Client: How can a minibinder cover a hydrophobic patch while accommodating the charged and polar side chains around it? That is the problem at this site on bacterial glutamine--fructose-6-phosphate aminotransferase.

Target sequence: MEEFLGKRRDEIREAAEFLREANFLYFISRGPSMAAAQQAALTWMEGVHMPTAAMPGASFRHGPYELLRPGFHAICYAPDSQAGFLVEKMTEEMAGFGARVVIFSGRRVKSDNGLFVIELEPGDDYLLPLTAAVPQELLLAQMAKDRGWTAGVFERGSKVTRHQ

Starting binder: MPEEEDEDDFLRRLEEIVKKLKKFLKKFRKKPGKNIEESIIKLYKKLKKKFPNPEDRKLIKRFALIAYGALDNNPKALQELIEELR

Predicted starting complex, target first:
């Protein structure tokens, strides 16, 4: 993880550029990794000021799958497990329909035109959401900065959530 | 490059916070039957003491919510408990 962060800052900048045109961002995973997707969707709304949705992969296949076309953007999470394999296969299909997908992967996944892979330390369903949390914060900060927001500062959001 | 040094320090703090939460998840999964809310709040308080920077405290809360949710719990329930702690 330290090696990823120290050497891969350019990778995070490239992933942010890969998603630069996103007007809506889906966060999709399966199983326990949905915890990262759900928190990311909230923090992207707060910090990048863009609409988002978090959705389980099975639910996405049953309706929202029809949204796949050029201009669709997503962030996905693939632990080193059967759930991660299913996410990997789904992201390949999404890219085939012209989507741009960034995948935080605890398994080896092959990049292609529509699939930007951020390879992480291998981790199971329960550990990957925390392993992904660090590069996810970096991606959040870069995307916020690229769009003219102050990265890492959520003062208004913090004060509002203090009473919830 | 001062900006990169600041980012390196930030990244080191994030990595340490995440490492402690991963260790918590591993231990808790081995000993089911403990009250997860009490256990994770205890860790949250310990992390807040170790990392007093307000920005780190926001991240500790967010990452604790991820850990709690990964164990198939509703993160809103933990968020409410944390907000009561002040």
């Amino acid at each position: 993880m330290e090696e990823f962060l120290g050497k891969r800052r350019d990778e995070i900048r490239e992933a942010a550029e890969f998603l630069r045109e996103a007007n809506f961002l889906y966060f999709i995973s399966r199983g326990p990794s949905m915890a990262a997707a759900q928190q990311a969707a909230l923090t992207w709304m707060e910090g990048v000021h863009m609409p988002t949705a978090a959705m389980p992969g099975a639910s996405f296949r049953h309706g929202p799958y029809e949204l796949l076309r050029p201009g669709f953007h997503a962030i996905c999470y693939a632990p080193d497990s059967q759930a991660g394999f299913l996410v990997e296969k789904m992201t390949e299909e999404m890219a085939g329909f012209g989507a741009r997908v960034v995948i935080f992967s605890g398994r080896r996944v092959k990049s292609d035109n529509g699939l930007f892979v951020i390879e992480l330390e291998p981790g199971d369903d329960y550990l990957l959401p925390l392993t992904a949390a660090v590069p996810q914060e970096l991606l959040l900060a870069q995307m916020a900065k690229d769009r003219g927001w102050t990265a890492g500062v959520f003062e208004r959001g913090s004060k509002v959530t203090r009473h919830q | 490059m001062p900006e990169e040094e600041d980012e390196d320090d930030f990244l080191r703090r994030l990595e340490e916070i995440v490492k402690k939460l991963k260790k918590f998840l591993k231990k808790f999964r081995k000993k089911p039957g403990k009250n997860i809310e009490e256990s994770i709040i205890k860790l949250y308080k310990k992390l807040k003491k170790k990392f007093p920077n307000p920005e780190d405290r926001k991240l500790i809360k967010r990452f604790a919510l991820i850990a709690y949710g990964a164990l198939d719990n509703n993160p809103k329930a933990l968020q409410e408990l944390i907000e009561e702690l002040r």

Consultant: The binder begins with helices 1 and 3 against the target's Leu127, Leu130 and Val134, with salt bridges to target Arg9, Asp124 and Glu137. All structures and outcomes here are computed, not measured. Each round is compared with the working design, and substitutions carry forward only when they improve on it.

Client: My claim is that K22M/K58I makes a better binder. Do you agree?

Consultant: I disagree; it's predicted to be about equal. Binder Met22 loses lysine's hydrogen bond to target Thr131 but still lies against Leu127, Leu130 and Thr131, so a long chain may be enough. Binder Lys58 had little contact to lose.

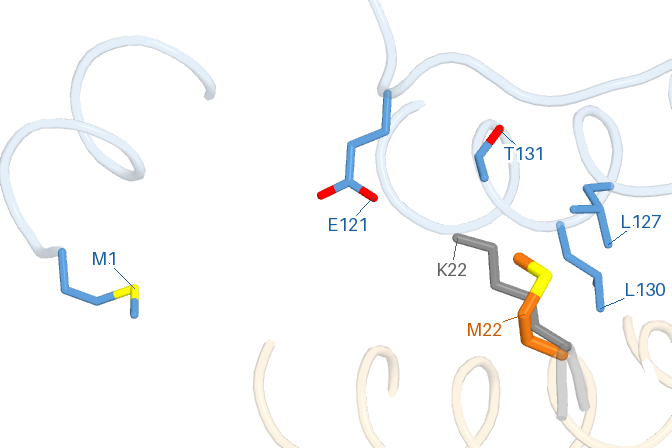
K22M near target Leu127, Leu130 and Thr131, with the old side chain gray, the new one orange and target residues blue. These views use one predicted model apiece and draw its polar contacts as dashes; the text goes by what most predictions agree on, which may be fewer bonds.

Client: Is R29Y/L65H likely to gain or lose affinity?

Consultant: It's predicted to lose a great deal, and no reliable binding arrangement emerges. Tyrosine cannot reproduce binder Arg29's salt bridge to target Asp124. Binder Leu65 only grazes the target and may support the fold instead. Either change could be responsible.

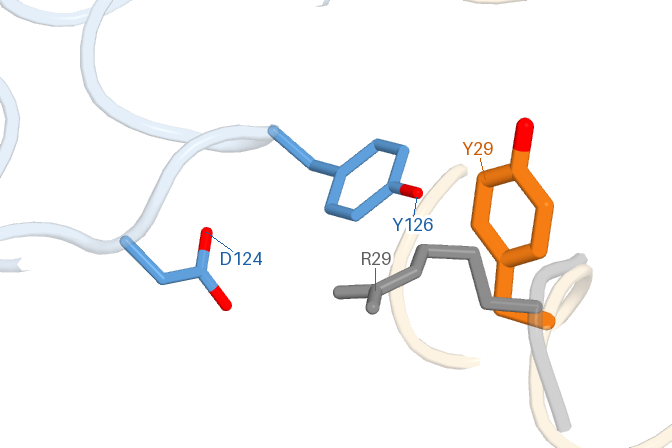
R29Y beside target Asp124 and Tyr126, with the variant laid onto the earlier design's pose.

Client: I wonder whether L11A/E15L weakens binding.

Consultant: Not weaker in the prediction, just equivalent. Binder Ala11 gives up most of leucine's contact with target Leu5 and Leu138. Meanwhile, Leu15 removes a negative charge near target Glu2 and meets Met1, Glu2 and Leu5. The effects may cancel.

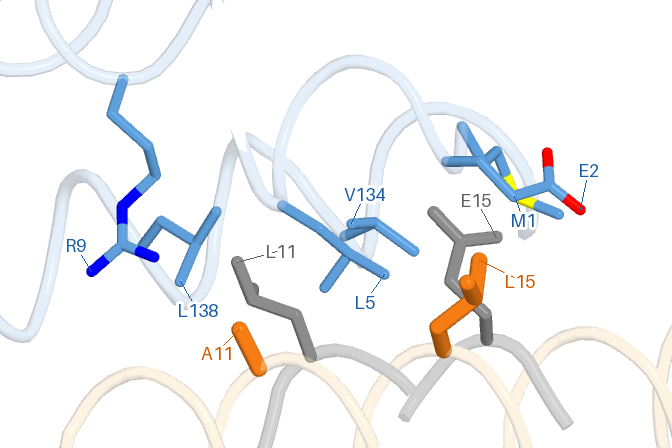
L11A and E15L near target Met1, Glu2, Leu5 and Leu138.

Client: Might E3D/E15L bind more poorly?

Consultant: Yes, poorer binding is expected. Binder Leu15 again reaches the target's first residues and keeps its contact with Val134, while loop position 3 stays off the interface. These contacts don't explain the decline.

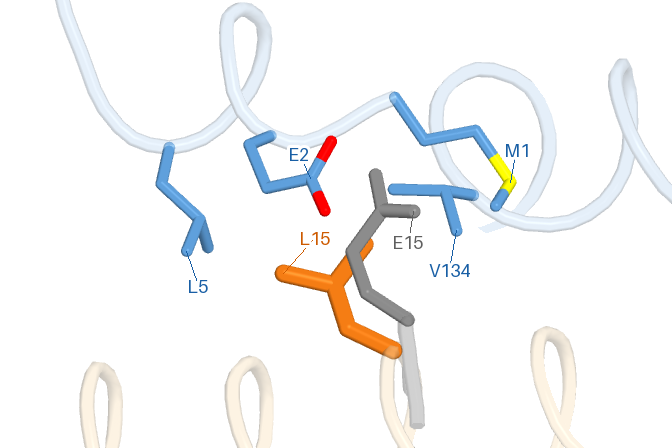
E15L with target Met1, Glu2, Leu5 and Val134.

Client: Is K22N/L59V a stronger binder?

Consultant: No, it's predicted to be far weaker. The binder shifts: its Asn22 leaves the target's leucine patch for Met1 and Glu2, and the salt bridges to target Arg9 vanish. Binder Val59 still meets target Glu137, so short, polar asparagine is the likelier culprit.

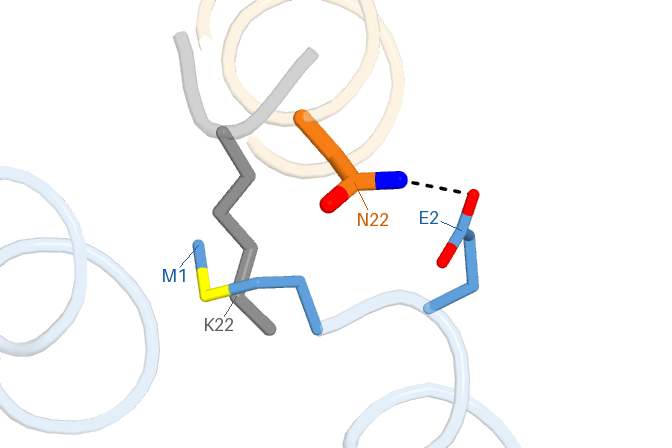
K22N near target Met1 and Glu2, with the old binder laid onto the new pose.

Client: Suppose I claim K22R/L65N binds better.

Consultant: I disagree; it's modelled as far worse. Binder Arg22 keeps the hydrogen bond to target Thr131 but packs only against Leu130. Asn65, like leucine, just brushes target Gln39, though its polarity might unsettle the binder's fold.

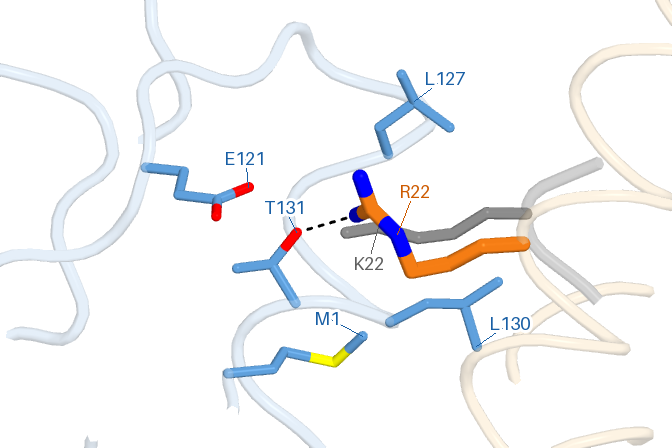
K22R among target Leu127, Leu130 and Thr131.

Client: Assess G69V/A70Y: a gain or a loss?

Consultant: A large predicted loss. Binder Tyr70 presses on target Pro32 and Tyr126, which alanine merely skimmed, while Val69 loses glycine's faint touch on target Ala35. The binder moves and its hydrogen bond to target Thr131 breaks, suggesting the added bulk fits badly.

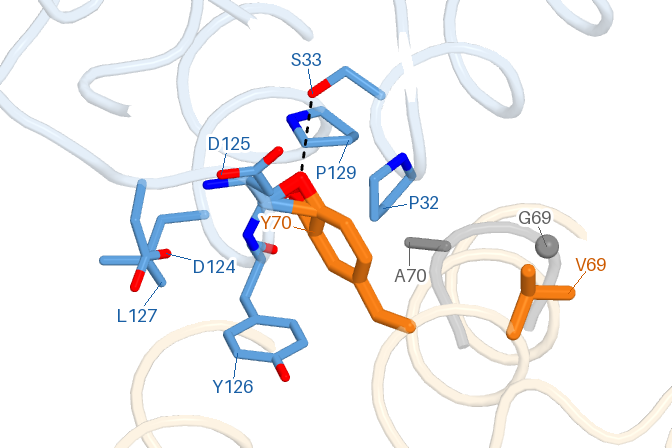
G69V and A70Y near target Pro32 and Tyr126.

Client: Could you tell me whether K58A/A67G weakens it?

Consultant: Yes, a much weaker binder is predicted. Position 58 stays marginal, but glycine at 67 removes the methyl group resting on target Leu130. That may leave a gap and loosen helix 3, since glycine favors helices less than alanine.

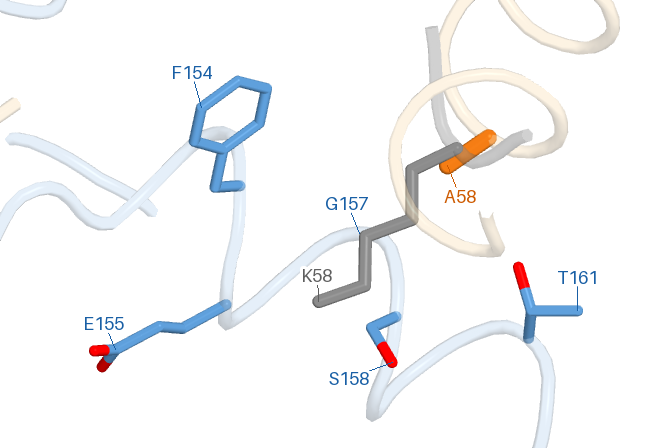
K58A near target Glu155 and Ser158.

Client: Should we expect poorer binding from E55K/G69R?

Consultant: No; it should bind far better, by prediction. Where glycine hardly reached target Ala35, binder Arg69 extends along Ala35, Gln38 and Gln39 and hydrogen-bonds to Gln39. A long chain with a donor tip plausibly suits these amides. Lys55 makes no lasting contact, though its charge could contribute. Both enter the working design.

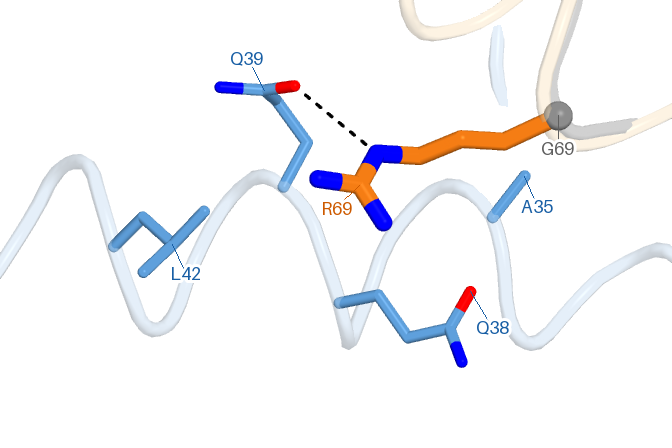
G69R with target Ala35, Gln38, Gln39 and Leu42.

Client: Does R62M/I66V bind more strongly?

Consultant: No, it's computed to be weaker. Binder Arg62 forms salt bridges with target Glu46 and Glu137, which neutral methionine cannot. Val66, a carbon shorter than isoleucine, keeps target Gln39 but loses Pro129 and Leu130. Both losses could matter.

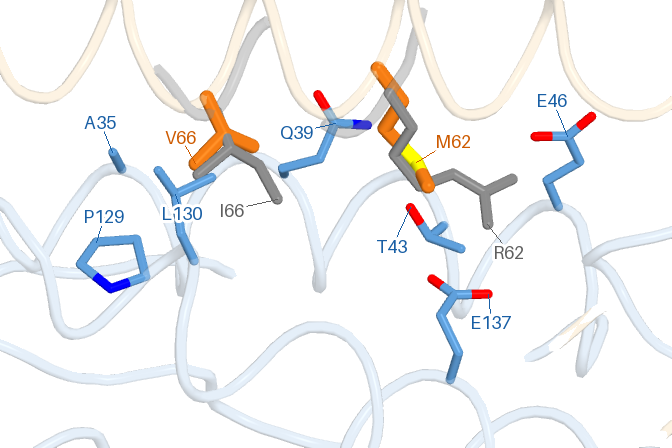
R62M and I66V near target Gln39, Glu46, Pro129, Leu130 and Glu137.

Client: Claim: F63D/R69E improves on the working design. Agree?

Consultant: No, predicted binding is far worse. Binder Phe63 covers target Ala133, Val134 and Glu137; aspartate hardly reaches that surface and brings a negative charge to an acidic neighborhood. Glu69 retains only target Ala35, losing the hydrogen bond to Gln39.

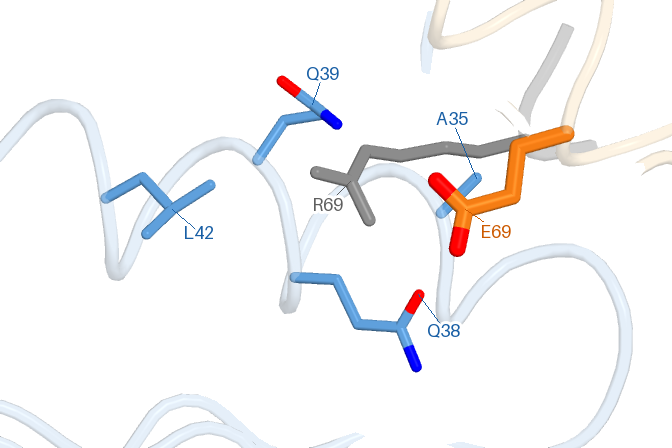
R69E with target Ala35, Gln38 and Gln39.

Client: Which way would K22V/L65I move affinity?

Consultant: Sharply down, in the model. Binder Val22 touches only target Leu130, losing Leu127, Thr131 and the salt bridge lysine makes here with Glu121. Ile65 remains peripheral, although its branching could disturb the helix.

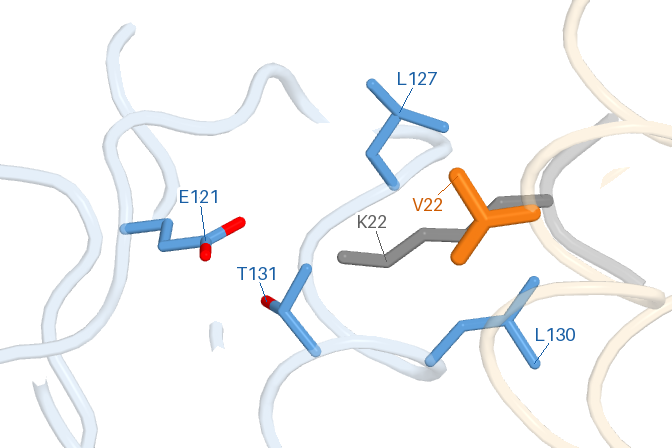
K22V near target Glu121, Leu127, Leu130 and Thr131.

Client: I was wondering if L11F/R62K makes a weaker binder.

Consultant: Yes, weaker as predicted. Binder Phe11 keeps target Leu138 and adds Leu5 and Glu137. Lys62 preserves the salt bridge to target Glu137 but loses Glu46 and Thr43. Arginine's broad tip may span partners that lysine cannot, though this pairing doesn't isolate it.

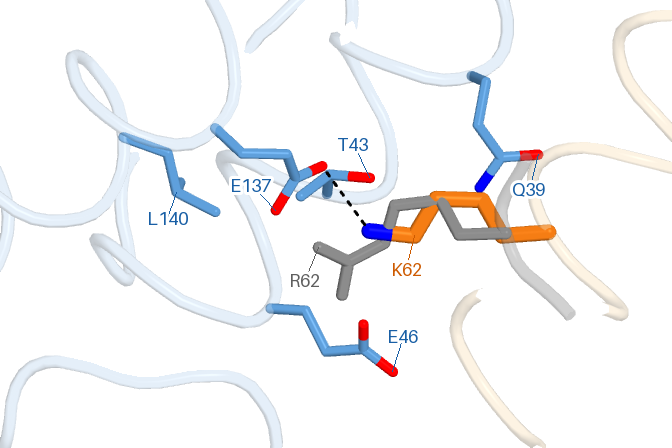
R62K with target Gln39, Thr43, Glu46 and Glu137.

Client: Might F10V/E84K bind the target more poorly?

Consultant: No; better binding is expected. Binder Val10 rests against target Arg156, whereas phenylalanine had no stable partner. Binder Glu5 and Lys55 also engage Arg156, despite the like charge of binder Arg13 nearby. Perhaps the smaller side chain makes room. Position 84 stays off the interface, but an indirect effect is possible. Both join the working design.

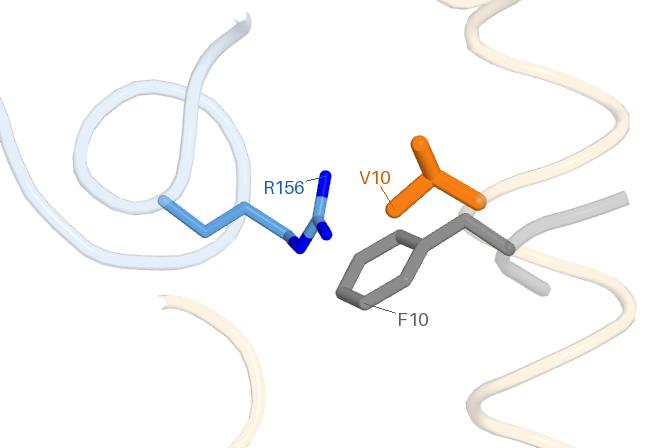
F10V beside target Arg156.

Client: Is E15I/R29L stronger?

Consultant: No, the prediction is weaker binding. Binder Ile15 adds contacts with target Met1, Glu2 and Leu5. Leu29 still meets target Tyr126 but cannot pair with Asp124, and binder Glu5 loses its salt bridge to target Arg156. The lost charge pairs may outweigh the added packing.

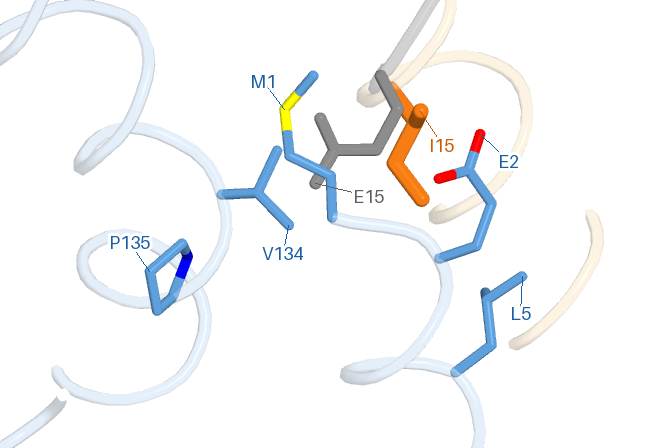
E15I with target Met1, Glu2, Leu5 and Val134.

Client: I claim E3D/E15L improves the current working design.

Consultant: I disagree; it's modelled as about equal. Binder Leu15 simply takes over glutamate's contact with target Val134, and position 3 again touches nothing consistently. The same pair did worse earlier, so its effect may depend on the surrounding design.

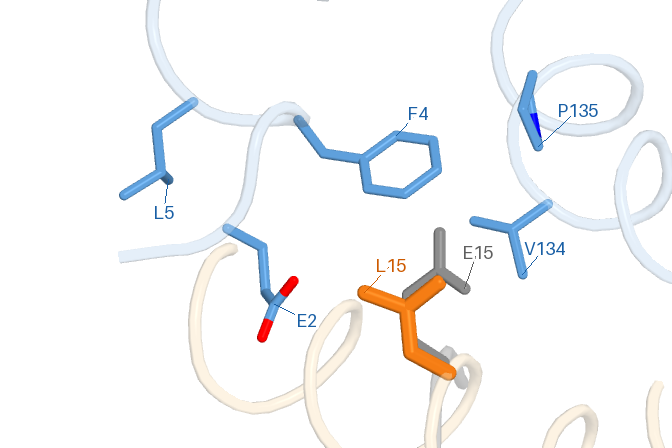
E15L near target Glu2, Leu5 and Val134.

Client: Would E3D/K58I gain or lose affinity?

Consultant: Likely neither; predicted affinity holds. Binder Asp3 remains uninvolved, while Ile58 abandons the salt bridges lysine now makes with target Glu46 and Glu155. Those links look dispensable, perhaps because water competes for them at the rim.

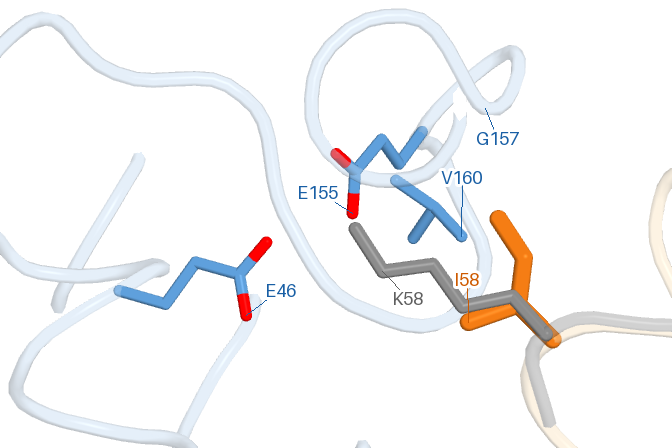
K58I near target Glu46 and Glu155.

Client: Which design comes out best overall?

Consultant: The one carrying F10V/E55K/G69R/E84K. It's predicted to bind far better than the start, with a confidently modelled interface.

Final binder: MPEEEDEDDVLRRLEEIVKKLKKFLKKFRKKPGKNIEESIIKLYKKLKKKFPNPKDRKLIKRFALIAYRALDNNPKALQELIEKLR

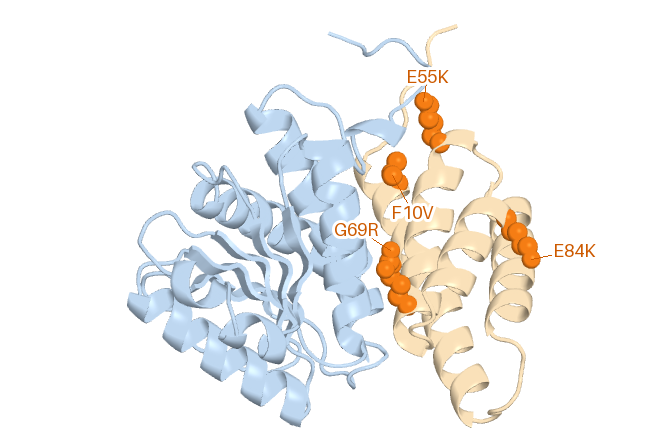
The final complex, with the target pale blue, the binder pale orange and side chains that differ from the start as orange spheres.

Client: So what does this target want from a binder?

Consultant: The predictions favor a hydrophobic center edged by long, positively charged side chains, though paired substitutions make individual credit tentative. Binder Val18, Leu21, Leu25, Phe63 and Ile66 cover the patch around target Leu127, Leu130 and Val134. Position 22 suits a long, unbranched chain such as lysine or methionine. Arginine is favored at 29 for target Asp124, at 62 for Glu137 and its neighbors, and at 69 for Gln39. Compact valine at 10 fits beside target Arg156.

The predictions argue against acids at binder positions 63 and 69, shrinking 66 or 67, and a bulky ring at 70. Leu65 is best left alone, since every variant replacing it fares far worse. Extra hydrophobicity at 15 or 58 brings no predicted gain.